Biochemist: The target is a Drosophila SKP1 component POZ domain-containing protein, with this sequence: MPMIKLQSSDMEIFEVDIEVAKCSGTIKTMLESSAVEEDENAVVPVLNVDSTILRKVLTWASHHRYDPQPTEEDESIERRREMIRPWDAHFINVDQGTLFQLILAANYLDMKGLLLLTCKATANIIKGKTPEEICKAFNIQKDPPAAEEK

The starting minibinder is: NSDDEEAIAEDMEIAKYFKKFLKYAKKLAKKAIKRFKKGDFSEEMLEYGRKVLLLIQALNIFYKVQLKILGEEPDEEAIEAQEVIEELARFLQ

Predicted complex (target, then binder):
Amino acid sequence: MPMIKLQSSDMEIFEVDIEVAKCSGTIKTMLESSAVEEDENAVVPVLNVDSTILRKVLTWASHHRYDPQPTEEDESIERRREMIRPWDAHFINVDQGTLFQLILAANYLDMKGLLLLTCKATANIIKGKTPEEICKAFNIQKDPPAAEEK
Amino acid sequence: NSDDEEAIAEDMEIAKYFKKFLKYAKKLAKKAIKRFKKGDFSEEMLEYGRKVLLLIQALNIFYKVQLKILGEEPDEEAIEAQEVIEELARFLQ
């Protein structure tokens, strides 16, 4: 029931269940080291995640809020090899740019389950490809733009 | 156990693959840094730098995750990549 306000890097406010927000180890730590939980008007800034990505992150966290948190033992090869569940497969069916932004967000927010999901998806995409092929998929030229002469 | 051994071998191969990609991304990032040091902050160059930063950051995270799966700490490649990431980021923000 308790709600908290998160602010994206592009200044959008998200009001979410505090337990959804606590799926982020980073946000959980911020809340435990301050009185923010007692101030319903407090806004927790998420400085490195824009609103588009934060919306997706919170969608994932809301779906997984009651899942057991992974431990180092849960990161075993067997957990790594598990089939991606149907909901997660649909969730992670995104363009490669969004996928990489989700990886950065999961790492920044300390969301181990989301990080594992994005790693599985990325490994599937890049398997058997050259670095040049991957750069092409992300619209990155191998050389910087030509310098403008004036 | 033989399934475990195959999975470990596959994880080692994936780690080597991410390392190869990380080395490539590091070269791209160093090219961008060199252009920024020469004062080229055109919008095209800034966009290129942002894309390369996203790429090298994501690959470094993946590489470190694969090392952790193998029970390893970040190696010199991951450490150097992080230094390049920080330098490139300073030019972009």
């Amino acid at each position: 029931m308790p709600m908290i306000k998160l602010q994206s890097s592009d200044m959008e406010i998200f009001e979410v269940d505090i337990e959804v927000a606590k799926c982020s180890g980073t946000i959980k730590t911020m809340l435990e080291s301050s009185a923010v939980e007692e101030d319903e008007n407090a806004v927790v800034p998420v400085l490195n995640v824009d609103s588009t990505i934060l919306r997706k992150v919170l969608t994932w966290a809301s779906h997984h809020r009651y899942d057991p948190q992974p431990t180092e033992e849960d990161e075993s090869i067997e957990r790594r090899r598990e089939m991606i569940r149907p909901w997660d497969a649909h969730f992670i069916n995104v363009d490669q740019g969004t996928l990489f932004q989700l990886i950065l967000a999961a790492n920044y927010l300390d969301m181990k389950g989301l990080l594992l999901l994005t790693c599985k998806a990325t490994a599937n995409i890049i398997k058997g490809k050259t670095p040049e092929e991957i750069c092409k998929a992300f619209n990155i030229q191998k050389d910087p733009p030509a310098a403008e002469e004036k | 156990n033989s399934d475990d051994e195959e999975a470990i071998a596959e994880d080692m191969e994936i780690a080597k693959y991410f390392k190869k990609f990380l080395k490539y991304a590091k070269k791209l990032a160093k090219k961008a840094i060199k252009r920024f040091k020469k004062g080229d902050f055109s919008e095209e160059m800034l966009e290129y730098g942002r894309k390369v930063l996203l790429l090298i950051q994501a690959l470094n995270i993946f590489y470190k995750v694969q090392l952790k799966i193998l029970g390893e700490e970040p190696d010199e490649e991951a450490i150097e990549a992080q230094e390049v990431i920080e330098e490139l980021a300073r030019f972009l923000q």

Structural biologist: Nothing here is measured; all structures and effects on binding are computed predictions.

Biochemist: True or false: changing the binder's tyrosine 48 to tryptophan would cost it some binding.

Structural biologist: False; predicted binding is retained. From the binder's second helix, either ring lies against target Asp143, Pro144 and Pro145 and hydrogen-bonds to the backbone of Gln141. The starting design remains our reference.

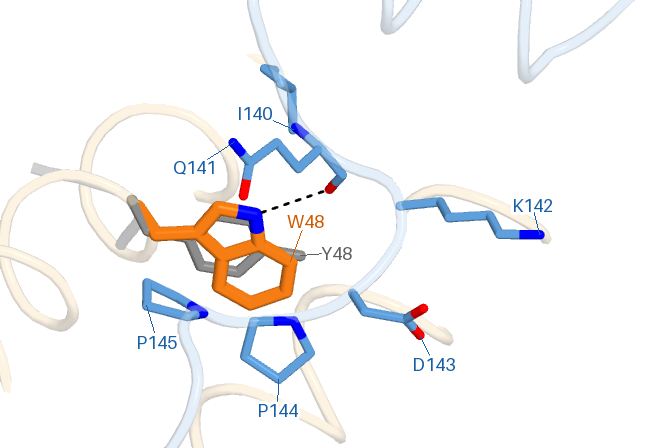
Tyrosine 48 to tryptophan beside target Gln141, Asp143, Pro144 and Pro145, with the old side chain gray, the new one orange and target residues blue. Each close-up shows one of several predicted models, with close polar atoms joined by dashes; a bond that most other predictions lack is treated as absent in the text.

Biochemist: Is binding worse or better with phenylalanine 21 to histidine?

Structural biologist: Better, by prediction. This first-helix residue keeps its contacts with target Ile126, Thr130, Pro131 and Ile134 and adds a hydrogen bond to the Lys129 backbone. A phenyl ring cannot offer that bond, which may explain the gain. This mutant becomes the reference.

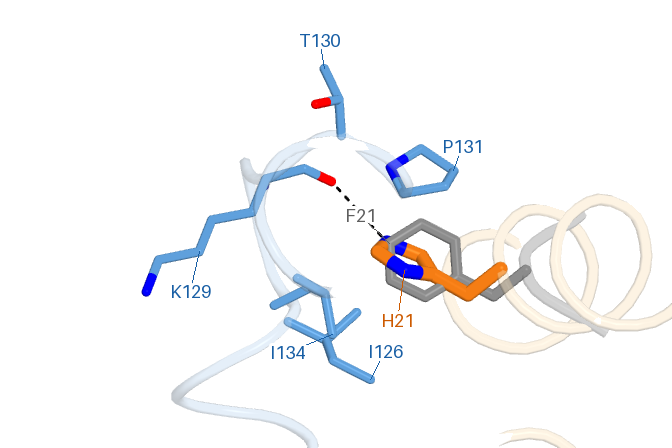
Phenylalanine 21 to histidine among target Ile126, Lys129, Pro131 and Ile134.

Biochemist: Describe the effect of leucine 28 to phenylalanine with valine 65 to glutamate.

Structural biologist: Decline, in predicted binding. Binder Phe28 adds contacts with target Cys135 and Ile140, but binder Glu65 brings a negative charge against target Leu115 and close to Glu75. Repulsion is a plausible cause, although the two substitutions are not separated. Neither is kept.

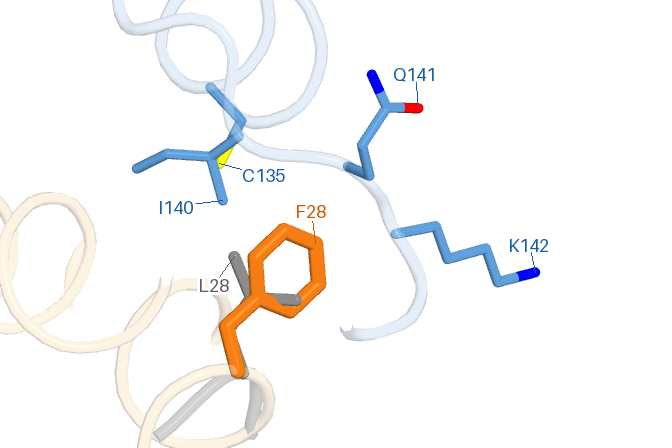
Leucine 28 to phenylalanine near target Cys135, Ile140 and Lys142.

Biochemist: How does arginine 35 to valine with glutamine 57 to phenylalanine fare against the reference?

Structural biologist: It is predicted to fare far worse. Binder Val35 touches target Pro144 but cannot make arginine's hydrogen bond to the Pro145 backbone, while position 57 trades target Leu104 for Asn107. Binder Lys31, Ala58 and Ile61 also lose contacts, suggesting a wider disturbance that either substitution could cause.

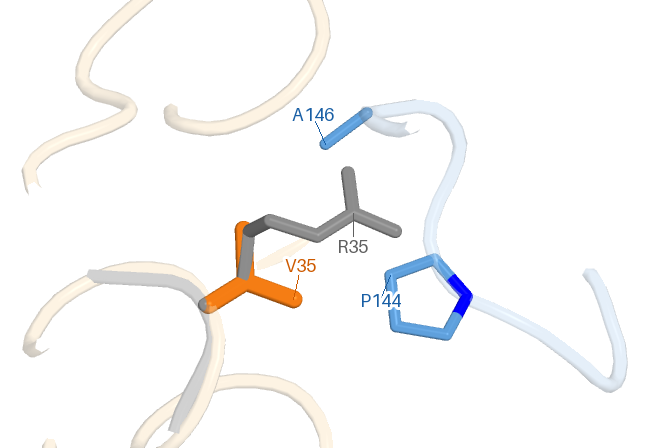
Arginine 35 to valine near target Pro144 and Ala146, with the old binder laid onto the new pose.

Biochemist: State how leucine 28 to threonine alters the interaction.

Structural biologist: It leaves the modelled interaction about as strong. Leucine rests on target Lys142, whereas the smaller threonine only grazes Ile140 and Gln141, so that contact seems dispensable. The reference keeps leucine.

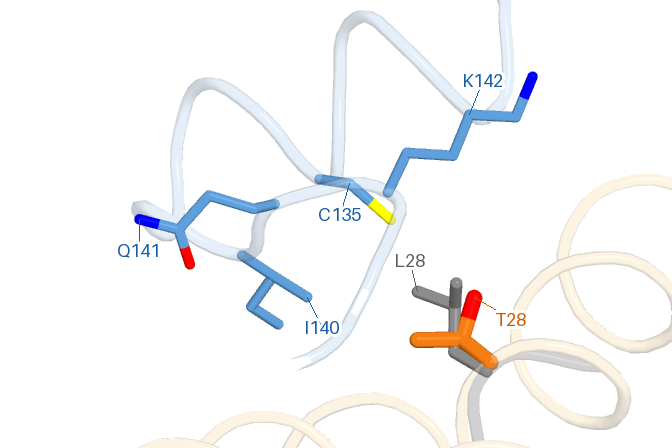
Leucine 28 to threonine near target Ile140, Gln141 and Lys142.

Biochemist: True or false: lysine 20 to methionine would weaken binding.

Structural biologist: False; binding is expected to hold. Both side chains lean on target Pro131 from the first helix, so the charge appears unnecessary. The reference stands.

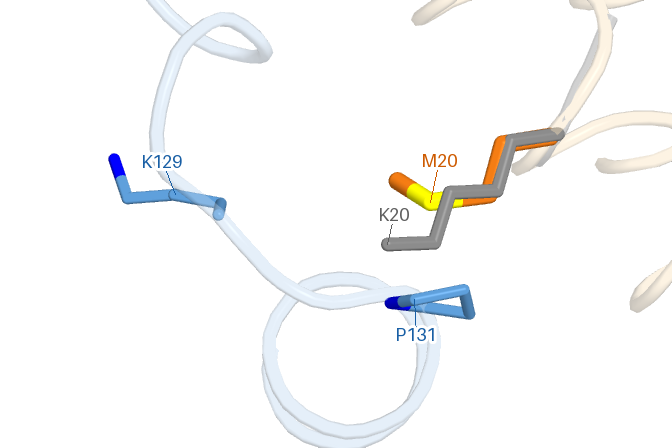
Lysine 20 to methionine beside target Lys129 and Pro131.

Biochemist: Is binding worse or better with aspartate 4 to phenylalanine plus lysine 51 to asparagine?

Structural biologist: Neither; the prediction is about unchanged. Binder Phe4 merely brushes target Ile77 and Glu78. Binder Asn51 stays against target Ile140, with the hydrogen bond moving from the backbone of Asn139 to that of Phe138, perhaps an even trade. Neither is carried forward.

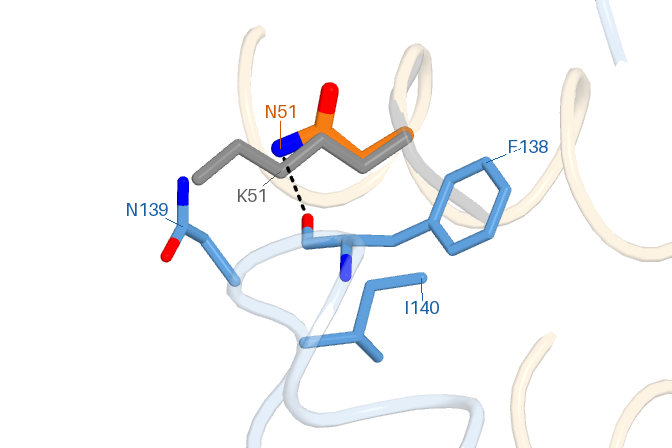
Lysine 51 to asparagine beside target Phe138, Asn139 and Ile140.

Biochemist: Give me a verdict on the consequence of tyrosine 17 to aspartate.

Structural biologist: Improvement, as computed. The first-helix tyrosine lies against target Ile126, Lys127 and Gly128, while aspartate hardly reaches that stretch. A negative charge might suit nearby target Lys127 and Lys129, but no salt bridge appears, and the contacts do not explain the gain. Asp17 joins the reference.

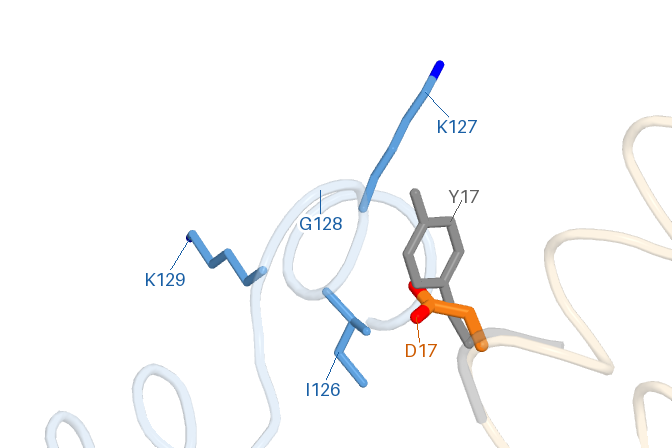
Tyrosine 17 to aspartate near target Ile126, Lys127, Gly128 and Lys129.

Biochemist: Briefly, how does the mutant with tyrosine 48 to histidine and leucine 59 to phenylalanine fare?

Structural biologist: It fares better in the predictions. On the second helix, Leu59 scarcely meets target Ile126, whereas Phe59 reaches target Phe100, Ile126 and Ile134. Binder His48 keeps contact with target Pro144 and Pro145 but loses the bond to Gln141, and binder His21 loses its hydrogen bond too. Fuller hydrophobic packing may outweigh those losses, though neither substitution is tested alone. Both enter the reference.

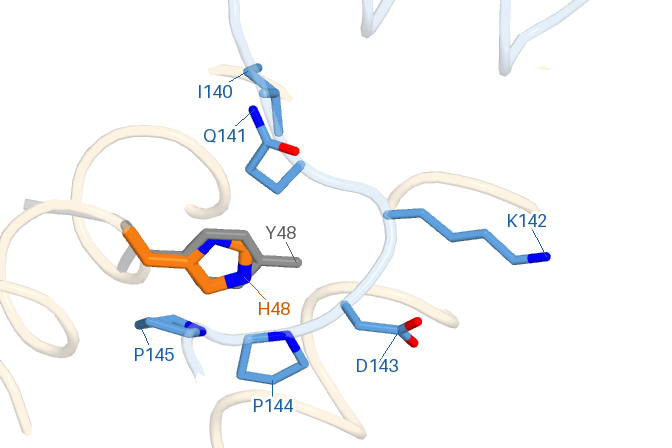
Tyrosine 48 to histidine beside target Gln141, Pro144 and Pro145.

Biochemist: How does lysine 20 to arginine alter the interaction?

Structural biologist: Its predicted strength is essentially unaltered. Arginine sits on target Pro131 as lysine and methionine do, suggesting that various long side chains serve. Lysine stays.

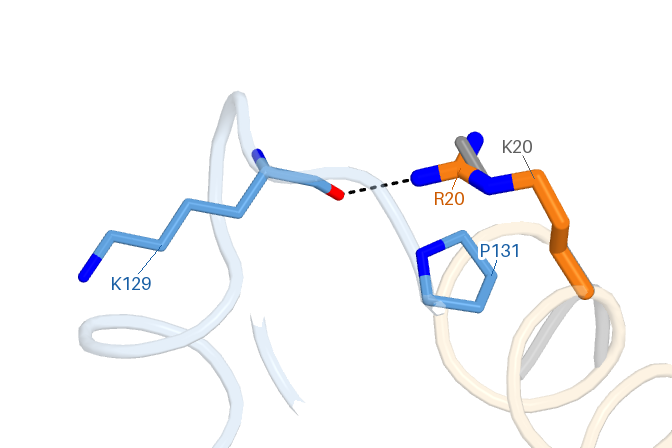
Lysine 20 to arginine beside target Lys129 and Pro131.

Biochemist: True or false: alanine 32 to proline would cost some binding.

Structural biologist: False; modelled binding is retained. Proline can strain a helix, but here in the first helix it skims target Pro144 just as alanine does. Binder Lys31 gains a hydrogen bond to the backbone of target Lys142 without evident benefit, and alanine stays.

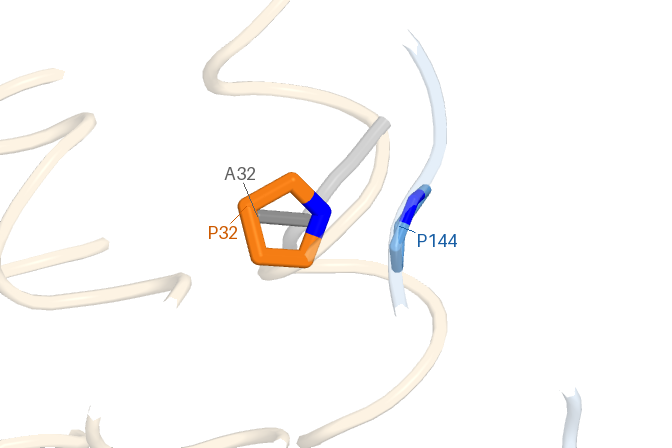
Alanine 32 to proline near target Pro144.

Biochemist: Is binding worse or better with histidine 48 to tryptophan and leucine 54 to phenylalanine?

Structural biologist: Better, according to the model. Binder Trp48 restores the hydrogen bond to the backbone of target Gln141 and the contact with Asp143. Binder Phe54 keeps leucine's partners, target Phe100 and Leu104, and its broader ring adds Gln101 and Phe138. Binder His21 and Lys31 also regain bonds to the target backbone. Either substitution could contribute, and this mutant becomes the reference.

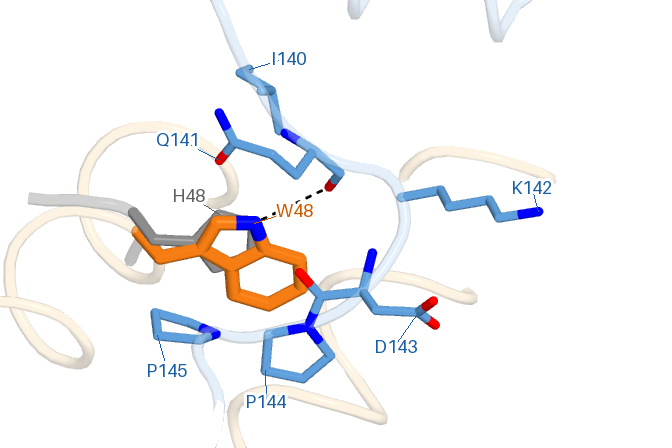
Histidine 48 to tryptophan beside target Gln141, Asp143, Pro144 and Pro145.

Biochemist: What follows from aspartate 17 to leucine with phenylalanine 54 to glutamine?

Structural biologist: Decline, in expected binding. Binder Leu17 touches target Ile126, as aspartate now does, but binder Gln54 gives up the ring's packing and only grazes target Phe100. Losing that hydrophobic cover is a likely cause, though removing Asp17 may also matter, and binder His21 loses its hydrogen bond. Both substitutions are dropped.

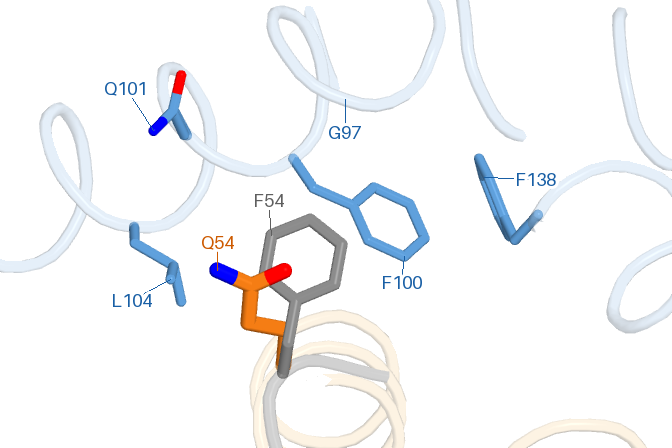
Phenylalanine 54 to glutamine near target Phe100, Gln101, Leu104 and Phe138.

Biochemist: How does aspartate 4 to glutamine with isoleucine 61 to histidine compare with the reference?

Structural biologist: It fares far worse, by prediction. Binder position 4 hardly meets the target either way. On the second helix, however, Ile61 fits against target Ile103, Leu104 and Asn107, and histidine keeps only Leu104. Binder Phe54 and Phe59 also lose target Gln101 and Phe100, respectively. A polar ring probably suits this largely hydrophobic patch poorly, but the paired change leaves that unproven.

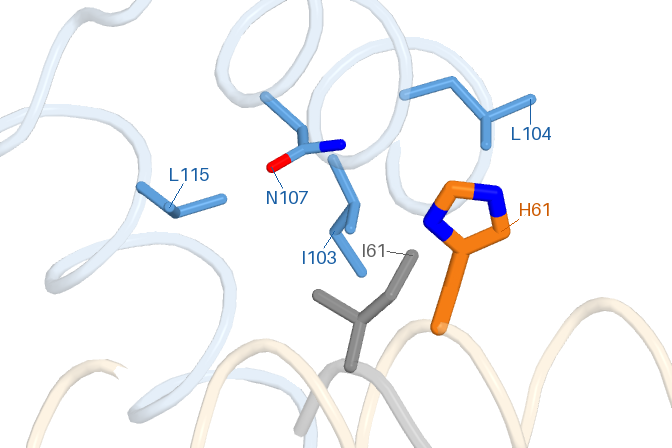
Isoleucine 61 to histidine near target Ile103, Leu104 and Asn107.

Biochemist: State what phenylalanine 62 to serine does to the interaction.

Structural biologist: It leaves computed binding about the same. The ring contacts target Phe100, Ile103, Cys119 and Thr122, a surface that serine barely reaches. Binder Gln57 picks up target Leu104 and binder Phe59 picks up target Ile126, which may compensate. The reference keeps phenylalanine.

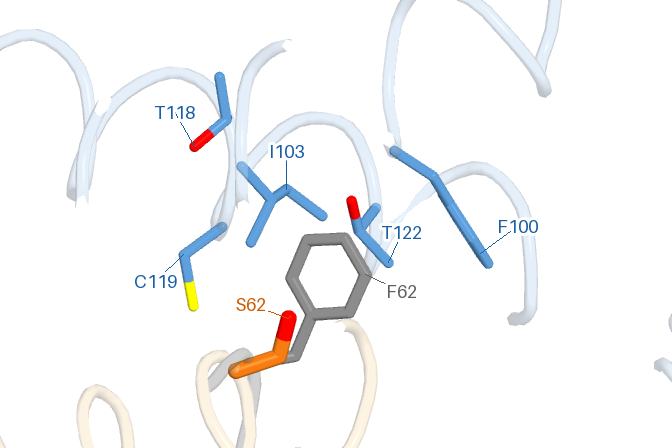
Phenylalanine 62 to serine near target Phe100, Ile103, Cys119 and Thr122.

Biochemist: True or false: phenylalanine 18 to leucine with phenylalanine 62 to methionine would reduce binding.

Structural biologist: False; predicted binding holds. Binder Met62, flexible and hydrophobic, keeps the ring's partners. Binder Leu18 loses target Cys119, Thr122 and Ala123 and only brushes Ile126, and the contacts do not show why that is tolerated. Neither is adopted.

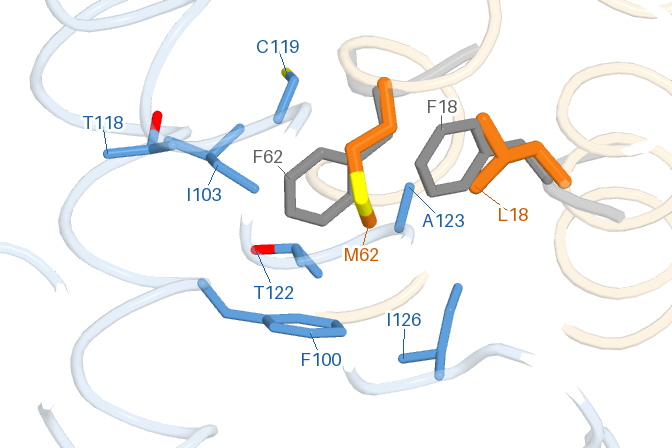
Phenylalanine 62 to methionine and phenylalanine 18 to leucine near target Phe100, Cys119, Thr122 and Ile126.

Biochemist: Is binding worse or better with isoleucine 14 to glutamine?

Structural biologist: Neither; it is modelled as roughly unchanged. Both residues meet target Ala123 from the first helix, so this spot seems to accept a polar side chain. Isoleucine stays.

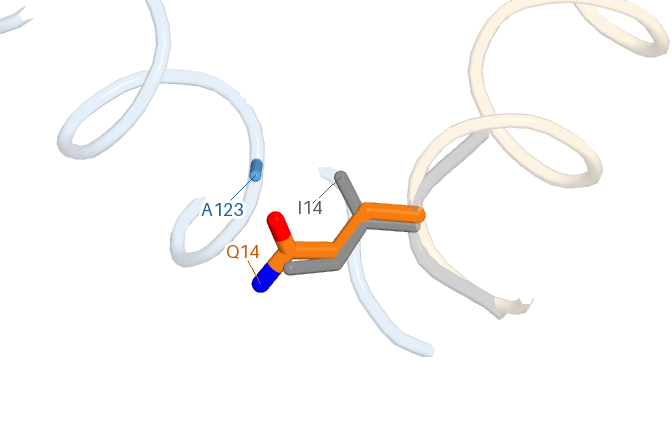
Isoleucine 14 to glutamine beside target Ala123.

Biochemist: Which design is best overall?

Structural biologist: The one carrying Asp17, His21, Trp48, Phe54 and Phe59. It is predicted to bind far better than the start, with a confidently modelled interface: NSDDEEAIAEDMEIAKDFKKHLKYAKKLAKKAIKRFKKGDFSEEMLEWGRKVLFLIQAFNIFYKVQLKILGEEPDEEAIEAQEVIEELARFLQ

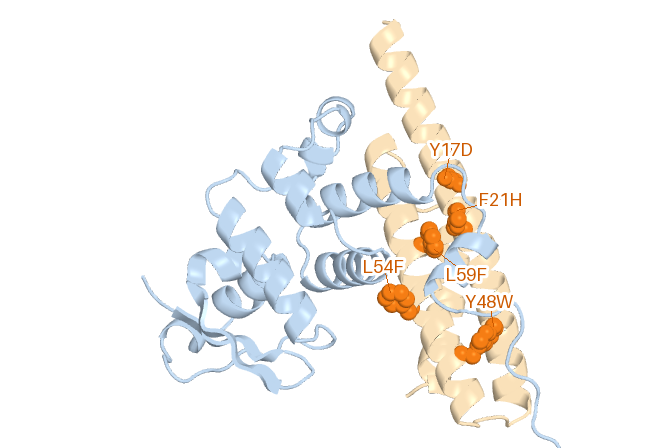
The whole final complex, with the target pale blue, the binder pale orange and side chains that differ from the start as orange spheres.

Biochemist: What does this target want from a binder?

Structural biologist: The predictions favor a hydrophobic second helix facing target Phe100, Ile103 and Leu104, with phenylalanines at binder positions 54 and 59 and isoleucine at 61, though that evidence comes from paired substitutions. Along the target loop from Gln141 to Pro145, they favor a large hydrogen-bonding ring at binder position 48, where tryptophan and tyrosine do about equally well, with binder Lys31 and Arg35 also bonding to the loop's backbone. Near target Lys129, histidine at binder position 21 and aspartate at 17 each help as single substitutions.

Binder positions 14, 20, 28, 32 and 62 tolerate the single changes tried. The weaker mutants, all double substitutions, suggest avoiding polar residues at 54 and 61, a negative charge at 65 near target Glu75, and valine at 35 combined with phenylalanine at 57.